# Side-chain substitutions in a minibinder against a Cyclobacteriaceae response regulator receiver domain

The binder covers a surface where a helix near the target's C-terminus lies beside a strand and its adjoining loops, presenting hydrophobic side chains bordered by polar and acidic ones. The target is a response regulator receiver domain-containing protein from Cyclobacteriaceae, and the 80-residue minibinder meets it through its own second and third helices. All structures and binding changes here are computed from modelled interfaces, and none is measured.

Target sequence: MWQLKDNYKHMKVFLIDDQKITNVLNRKYLSMIREDLEIFDFDDPELAMAALETERPELIFLDLNMPIVSGWDILTFMRKRKIEIPVIILTSSNSLQDREKANLFHNVFSFQLKPLTKNGFNDLLQGYYLLDDSSTARKKTG

Starting binder: DEEAVAEEFRRLLEQFPGSDPRAARRAVERFARAVRRFIKRFGKKMKNKEARRRFRRRFMRFAFRFLFRLNRRIREAEQQ

Predicted starting complex, target first:
Amino acid sequence: MWQLKDNYKHMKVFLIDDQKITNVLNRKYLSMIREDLEIFDFDDPELAMAALETERPELIFLDLNMPIVSGWDILTFMRKRKIEIPVIILTSSNSLQDREKANLFHNVFSFQLKPLTKNGFNDLLQGYYLLDDSSTARKKTG
Amino acid sequence: DEEAVAEEFRRLLEQFPGSDPRAARRAVERFARAVRRFIKRFGKKMKNKEARRRFRRRFMRFAFRFLFRLNRRIREAEQQ
């Protein structure tokens, strides 16, 4: 029995949006950009929150306007649990109040309007990829 | 002060793009390496874990937002 000993990182990405069609489109774009992404999509925010405690994604795309459990509730949950994974808000809301509120969450790295184009996903992933090569970025202390 | 250093790096990169997208993309890669080195070196000067974590989080957030805007500008210039 052989296994690859190289710890070739499959970058884990969460897509959290209650609209299934949005998750399908965004998964397609992400897969076209990088074949080695491990993409988890969630149309149920409670399942997403449970998975955040076990899967440890490296990047999250998060819709704000979801019924019952909103994206704000997920951000508050992450803050209370000290889950500092980078979040890209991807939402239909472009209100100034929502942008200001999002900046109060230190792990929100960007606020984007959906639909995000393939180029938009690429620009965001290139920024993350360029910075992820730091050996100190993923210390296993938590 | 970490914000002053980050602003200085941002200004240097804004002078780069010019008319050559390949040179601009190489400059982006050099900037990202400089950011990673800066975080490592400056983090060692912080006296406690919480200050180090807060510094790293804020600087990474700024660096990410800056790189996103720069990559977009380079891509748009390439399409002209």

Each design is compared with the template, the best binder up to that point, beginning with the starting sequence.

## The Glu84 edge and the Phe109–Leu131 surface

The first design changes valine 35 to alanine and arginine 57 to isoleucine, and is predicted to be a far better binder. In helix 3, Ile57 gives up a salt bridge to target Glu84 but still lies against Glu84 and His106, and adds Asn107 and Phe109. In helix 2, Ala35 largely withdraws from target Leu131. Binder Arg58 also gains a hydrogen bond to His106. A branched hydrophobic side chain may suit this edge, although neither substitution is isolated. Both enter the template.

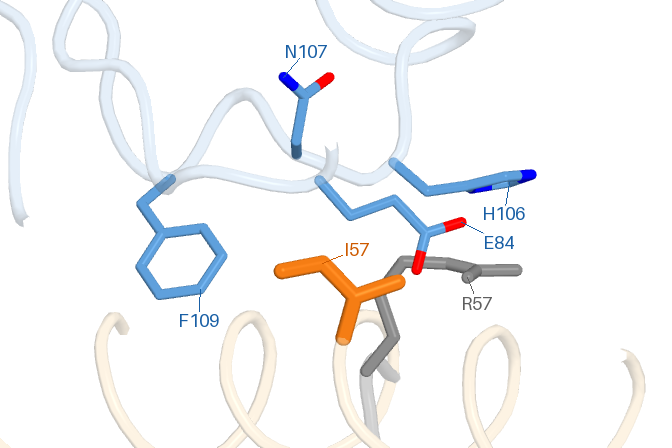
Arginine 57 to isoleucine beside target Glu84, His106, Asn107 and Phe109, with the old side chain gray, the new one orange and target residues blue. The close-ups each come from a single predicted structure, whose polar contacts are dashed; some don't hold up in repeat predictions, and the text doesn't count them.

Relative to the template, alanine 32 to isoleucine with arginine 58 to threonine seems, in the model, to disfavor complex formation. Position 32 shifts from target Leu130 to Leu131, while Thr58 loses the hydrogen bond and packing that arginine makes with target His106. Either change could be responsible, and neither is kept.

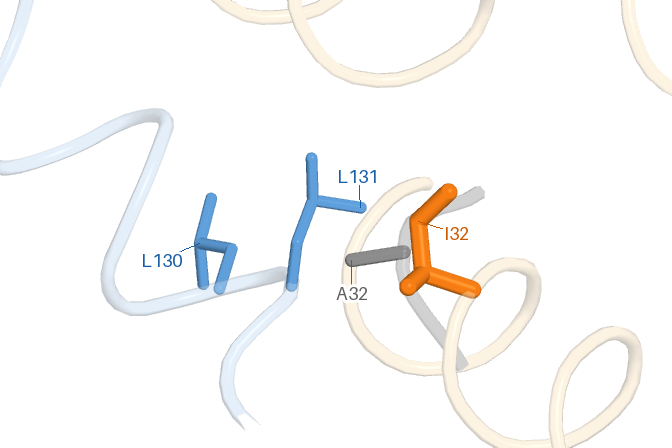
Alanine 32 to isoleucine, with target Leu130 and Leu131.

The predicted outcome of arginine 53 to alanine is a gain in binding. Arg53 forms a salt bridge with target Glu84 but also sits near the like charge of target Lys82. Alanine stays against Glu84 without either charge interaction, and binder Ile57 now reaches target Ile85. Relief of repulsion may outweigh the lost bridge in this setting. Ala53 joins the template.

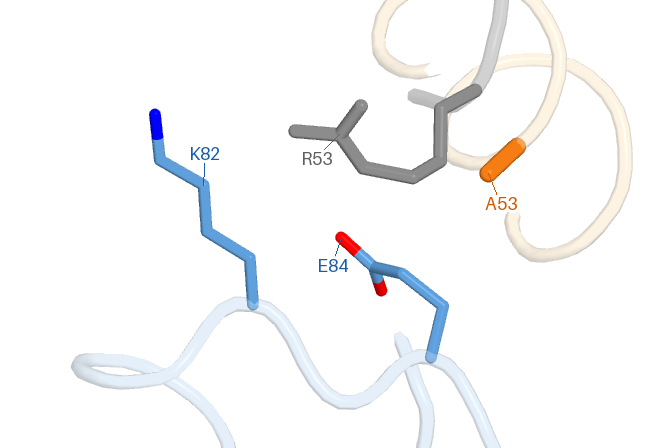
Arginine 53 to alanine, with target Lys82 and Glu84.

Here phenylalanine 64 to alanine lowers predicted binding. The ring spans target Phe109, Leu124, Gly127 and Tyr128, whereas alanine reaches only Phe109. Binder Phe68 picks up Phe109, Ser110 and Gly127, but apparently cannot make up for the hydrophobic surface left uncovered. Phe64 stays.

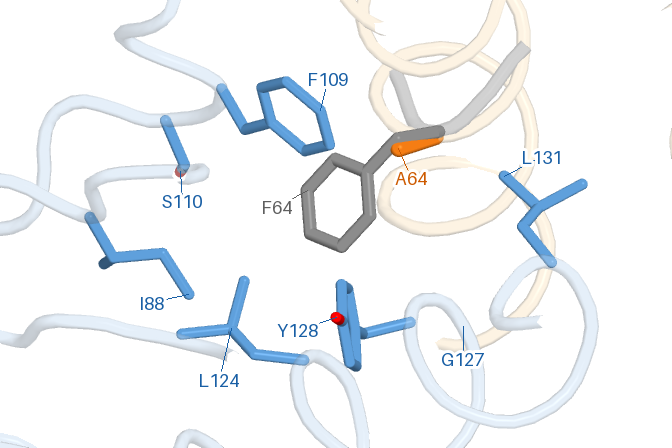
Phenylalanine 64 to alanine, with target residues including Phe109, Leu124, Gly127 and Tyr128.

In comparison to the template, the binder carrying alanine 53 to glutamate shows essentially no change in computed affinity. Glu53 only grazes target Glu84 and makes no salt bridge with Lys82, so its charge seems to find little to act on. The template keeps alanine.

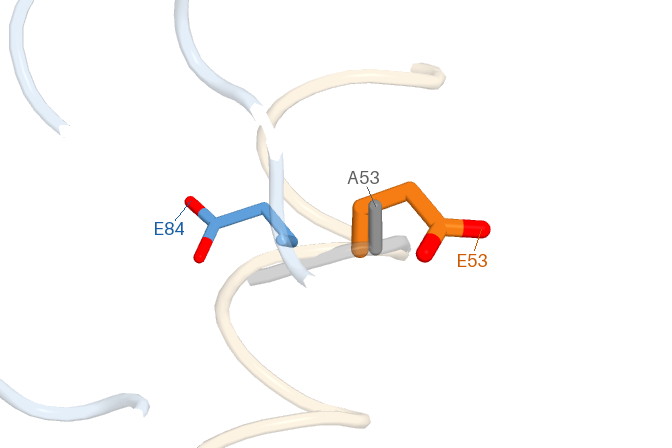
Alanine 53 to glutamate, with target Glu84.

The design combining arginine 54 to histidine, isoleucine 74 to alanine and alanine 77 to leucine is predicted to be about as good a binder as the template. Arg54 merely skims target Glu84, while histidine hydrogen-bonds to it and rests against target His106. Positions 74 and 77 have no lasting contact before or after. The added interactions bring no net benefit, and the set is dropped.

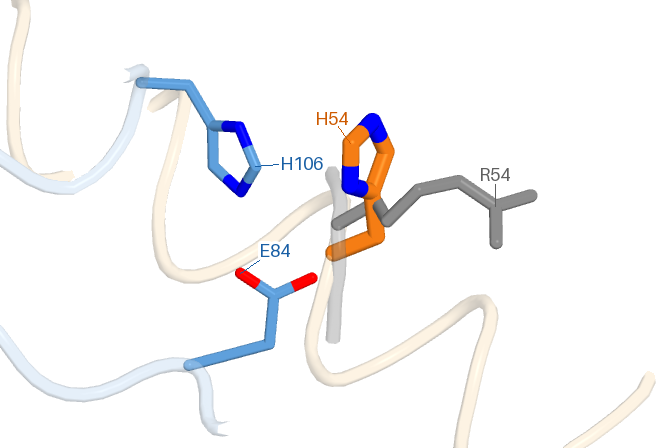
Arginine 54 to histidine, with target Glu84 and His106.

## The Asn103–Phe109 segment and the Leu130–Asp133 flank

Arginine 61 to methionine seems to disfavor complex formation strongly in the prediction. Arg61 hydrogen-bonds to the backbone of target Asn103 and Val108 and to the Asn103 side chain, and lies along His106 and Phe109. Methionine is long and flexible but cannot donate these bonds, which plausibly anchor the binder. The variant cannot be placed reliably on the target, so its contacts are unknown. Arg61 stays.

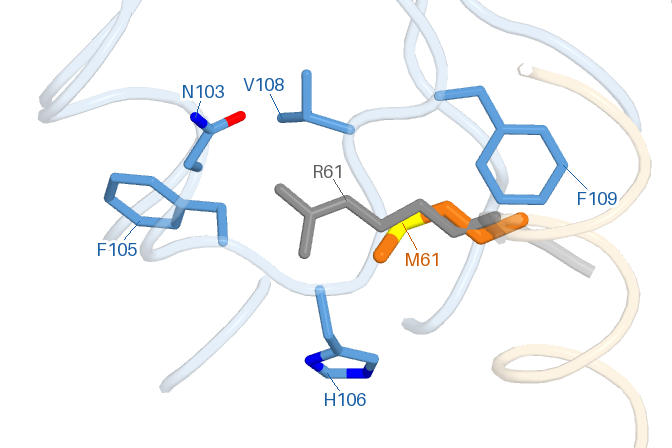
Arginine 61 to methionine, with target Asn103, Phe105, His106, Val108 and Phe109.

The computed outcome of arginine 54 to serine with arginine 58 to aspartate is a loss of binding. Ser54 remains marginal to target Glu84, and Asp58 keeps contact with target His106 and hydrogen-bonds to it. However, binder Ile57 loses target Ile85 and Pro86, and Ala53 loses Glu84. Looser packing, or the shift toward negative charge near Glu84, may explain the result. Both designs that replace Arg58 fare worse, though each has another substitution. The template is unchanged.

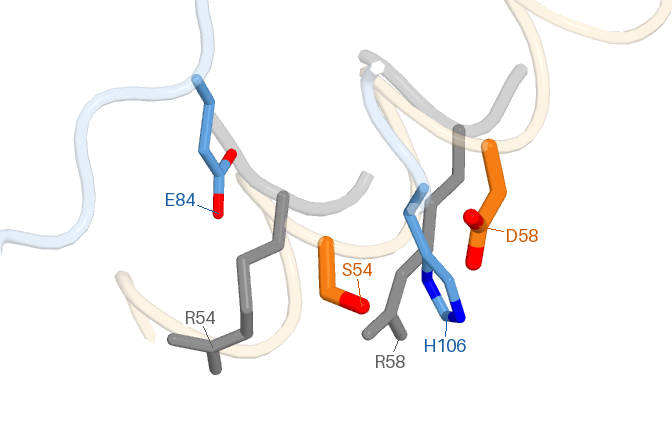
Arginine 58 to aspartate and arginine 54 to serine, with target Glu84 and His106.

Here arginine 36 to tyrosine lowers modelled binding. From helix 2, Arg36 hydrogen-bonds to the backbone of target Leu130 and lies against Leu131 and Asp133. Tyrosine retains only the Asp133 contact. A flexible, positive donor probably suits this acidic helix end better than a rigid ring, and arginine is retained.

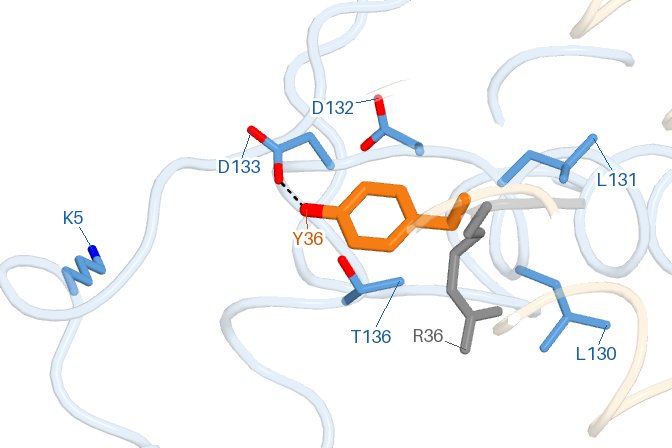
Arginine 36 to tyrosine, with target residues including Leu130, Leu131, Asp132 and Asp133.

In comparison to the template, the binder carrying arginine 61 to tyrosine shows a large loss of predicted affinity. The ring rests on target Val108 and Phe109 but makes none of arginine's hydrogen bonds. Binder Arg65 also loses its bonds to target Asn103 and to the backbone of Val108 and Phe109. As with methionine, bulk seems unable to replace the guanidinium group, which may also help to position Arg65. The substitution is discarded.

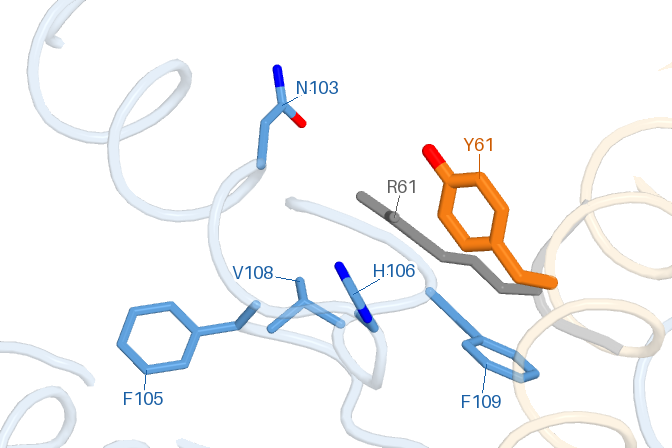
Arginine 61 to tyrosine, with target Asn103, Phe105, His106, Val108 and Phe109.

The design pairing arginine 61 to methionine with leucine 67 to arginine is predicted to be a far worse binder. It removes the Arg61 hydrogen bonds and puts a charge where Leu67 meets target Leu130 and Leu131. Again no dependable binding mode emerges. Because Met61 alone has this effect, the contribution of Arg67 cannot be judged. Neither is kept.

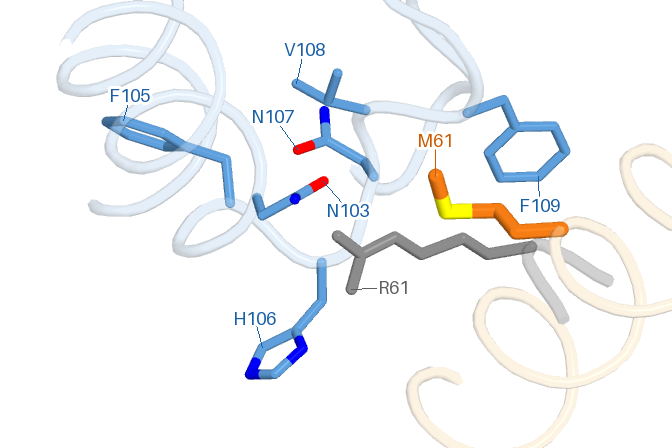
Arginine 61 to methionine, with the variant laid onto the earlier design's pose beside target Asn103, His106, Val108 and Phe109.

## The Trp2–Asp123 end and the rim of the interface

Relative to the template, the combination of valine 5 to isoleucine, glutamate 50 to aspartate and asparagine 71 to isoleucine seems to favor complex formation in the model. Asn71 only brushes target Asp123, Gln126, Gly127 and Leu130, whereas Ile71 settles against Trp2, Asp123 and Gln126. Binder Val28 also gains Trp2. The shorter Asp50 loses a salt bridge to target Lys82, and position 5, in helix 1, stays clear of the target. Hydrophobic packing around Trp2 is a likely explanation, but Ile71 is not tested alone. All three enter the template.

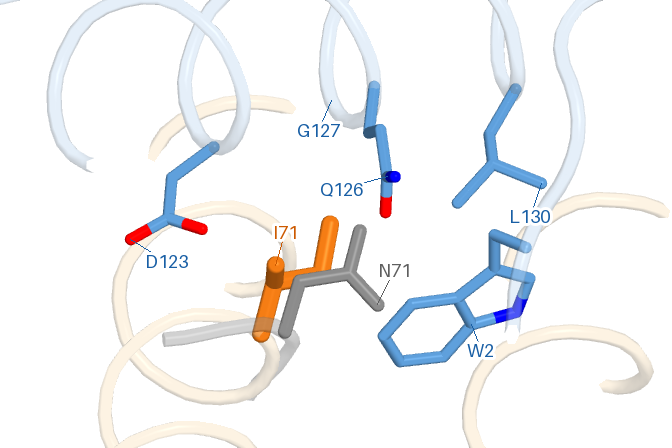
Asparagine 71 to isoleucine, with target Trp2, Asp123, Gln126, Gly127 and Leu130.

The predicted outcome of alanine 4 to valine, alanine 53 to arginine and arginine 54 to histidine is no real change in binding. Position 4 remains away from the target, Arg53 leans more fully on target Glu84 than alanine does, and His54 meets target His106. The restored arginine shows neither its earlier salt bridge nor its close approach to Lys82, so any cost at position 53 appears to depend on its surroundings. The set is not adopted.

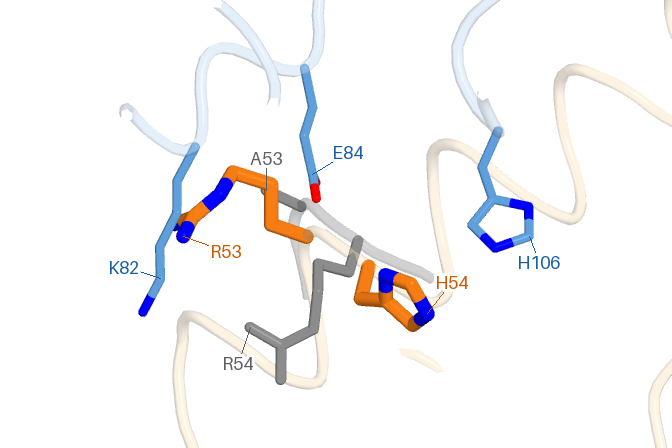
Arginine 54 to histidine and alanine 53 to arginine, with target Lys82, Glu84 and His106.

Here proline 21 to alanine, arginine 54 to histidine and phenylalanine 68 to valine together keep computed binding steady. Position 21 makes no lasting contact, and His54 engages target Glu84 and His106. Val68 holds on to target Leu124 but loses Gln112 and Asp123, while binder Arg72 gains a salt bridge to Asp123. The ring at 68 may be less important than that at 64, or the new contacts may compensate. The template stands.

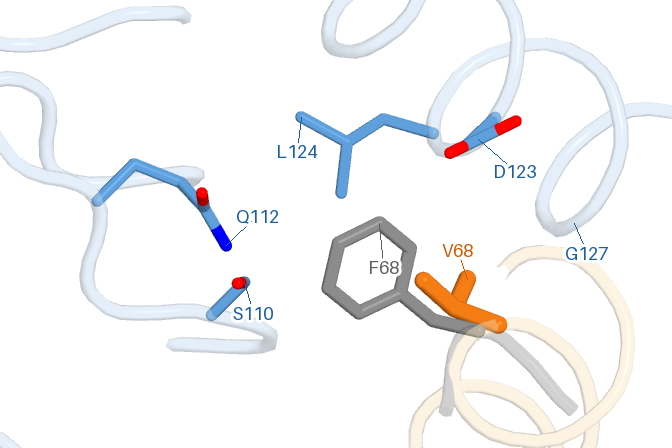
Phenylalanine 68 to valine, with target residues including Gln112, Asp123 and Leu124.

In comparison to the template, the binder carrying only arginine 54 to histidine shows no appreciable change in predicted affinity. A glancing contact with target Glu84 again becomes a hydrogen bond, with added packing against His106. Such a bond at the rim may do little more than replace one to water. Arg54 remains.

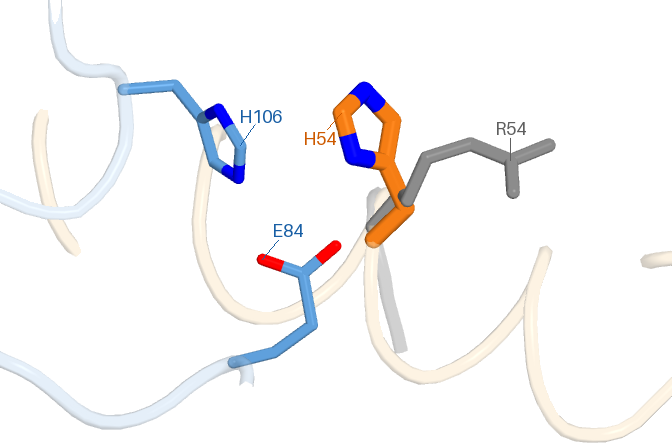
Arginine 54 to histidine, with target Glu84 and His106.

The arginine 37 to aspartate variant is expected to be about as good a binder as the template. Unlike neighboring Arg36, this helix 2 position has no persistent target contact with either side chain, which probably explains why charge reversal is tolerated. It is not carried forward.

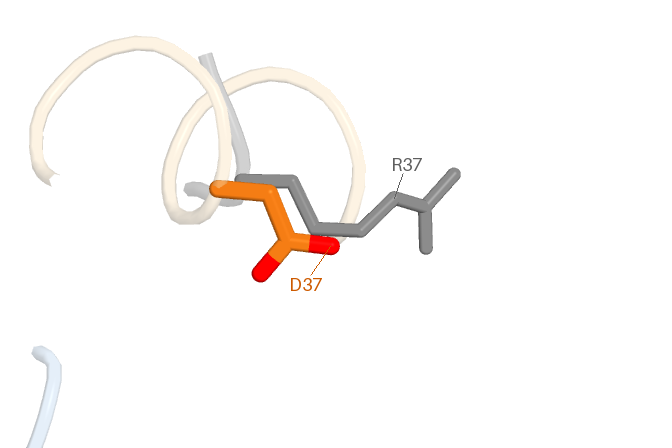
Arginine 37 to aspartate, with no target residue close enough to be drawn.

Arginine 54 to histidine with arginine 72 to glutamate seems to leave modelled complex formation unaffected. His54 makes its familiar contacts with target Glu84 and His106. Arg72 only just reaches target Asp123, and Glu72 places a like charge near it. Exposure to solvent may soften the expected repulsion, but the contacts do not settle this. Neither substitution is adopted.

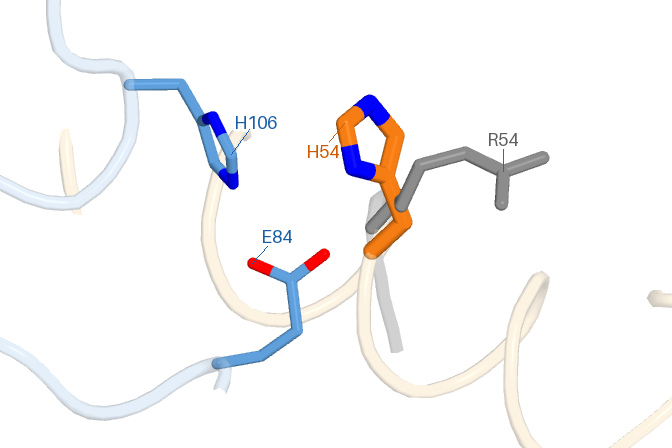
Arginine 54 to histidine, with target Glu84 and His106.

## The interface as a whole

The best design is the last template, which carries Ile5, Ala35, Asp50, Ala53, Ile57 and Ile71. It is predicted to bind far better than the starting binder, and its interface is modelled with confidence.

Final binder: DEEAIAEEFRRLLEQFPGSDPRAARRAVERFARAARRFIKRFGKKMKNKDARARFRIRFMRFAFRFLFRLIRRIREAEQQ

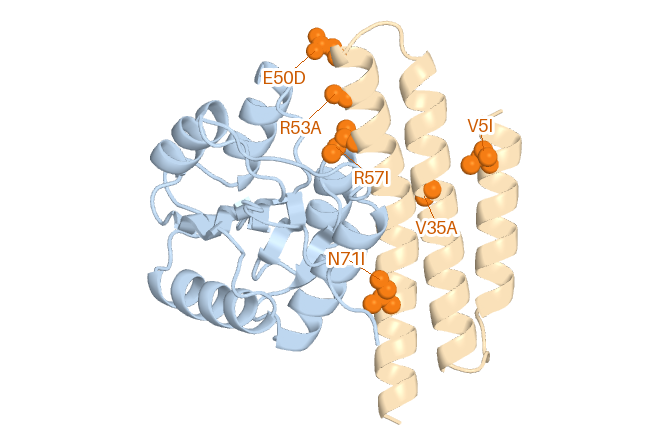
The final complex, with the target pale blue, the binder pale orange and side chains that differ from the start as orange spheres.

The predictions favor arginine at binder position 61, donating hydrogen bonds to target Asn103 and the Val108 backbone, with Arg65 bonding alongside it. They favor a large hydrophobic ring at 64 over target Phe109, Leu124, Gly127 and Tyr128, and arginine at 36 against the Leu130 backbone. Isoleucine at 57, near target Ile85 and Phe109, and at 71, near target Trp2, belongs to the improved designs, though each arrives with other substitutions. Alanine suffices at 53, and Arg58 is worth keeping beside target His106 on less direct evidence.

The changes to avoid are methionine or tyrosine at 61 above all, followed by alanine at 64 and tyrosine at 36. Binder positions 37, 54, 68 and 72 appear tolerant of the substitutions that leave predicted binding level, and an extra hydrogen bond at the rim offers little by itself.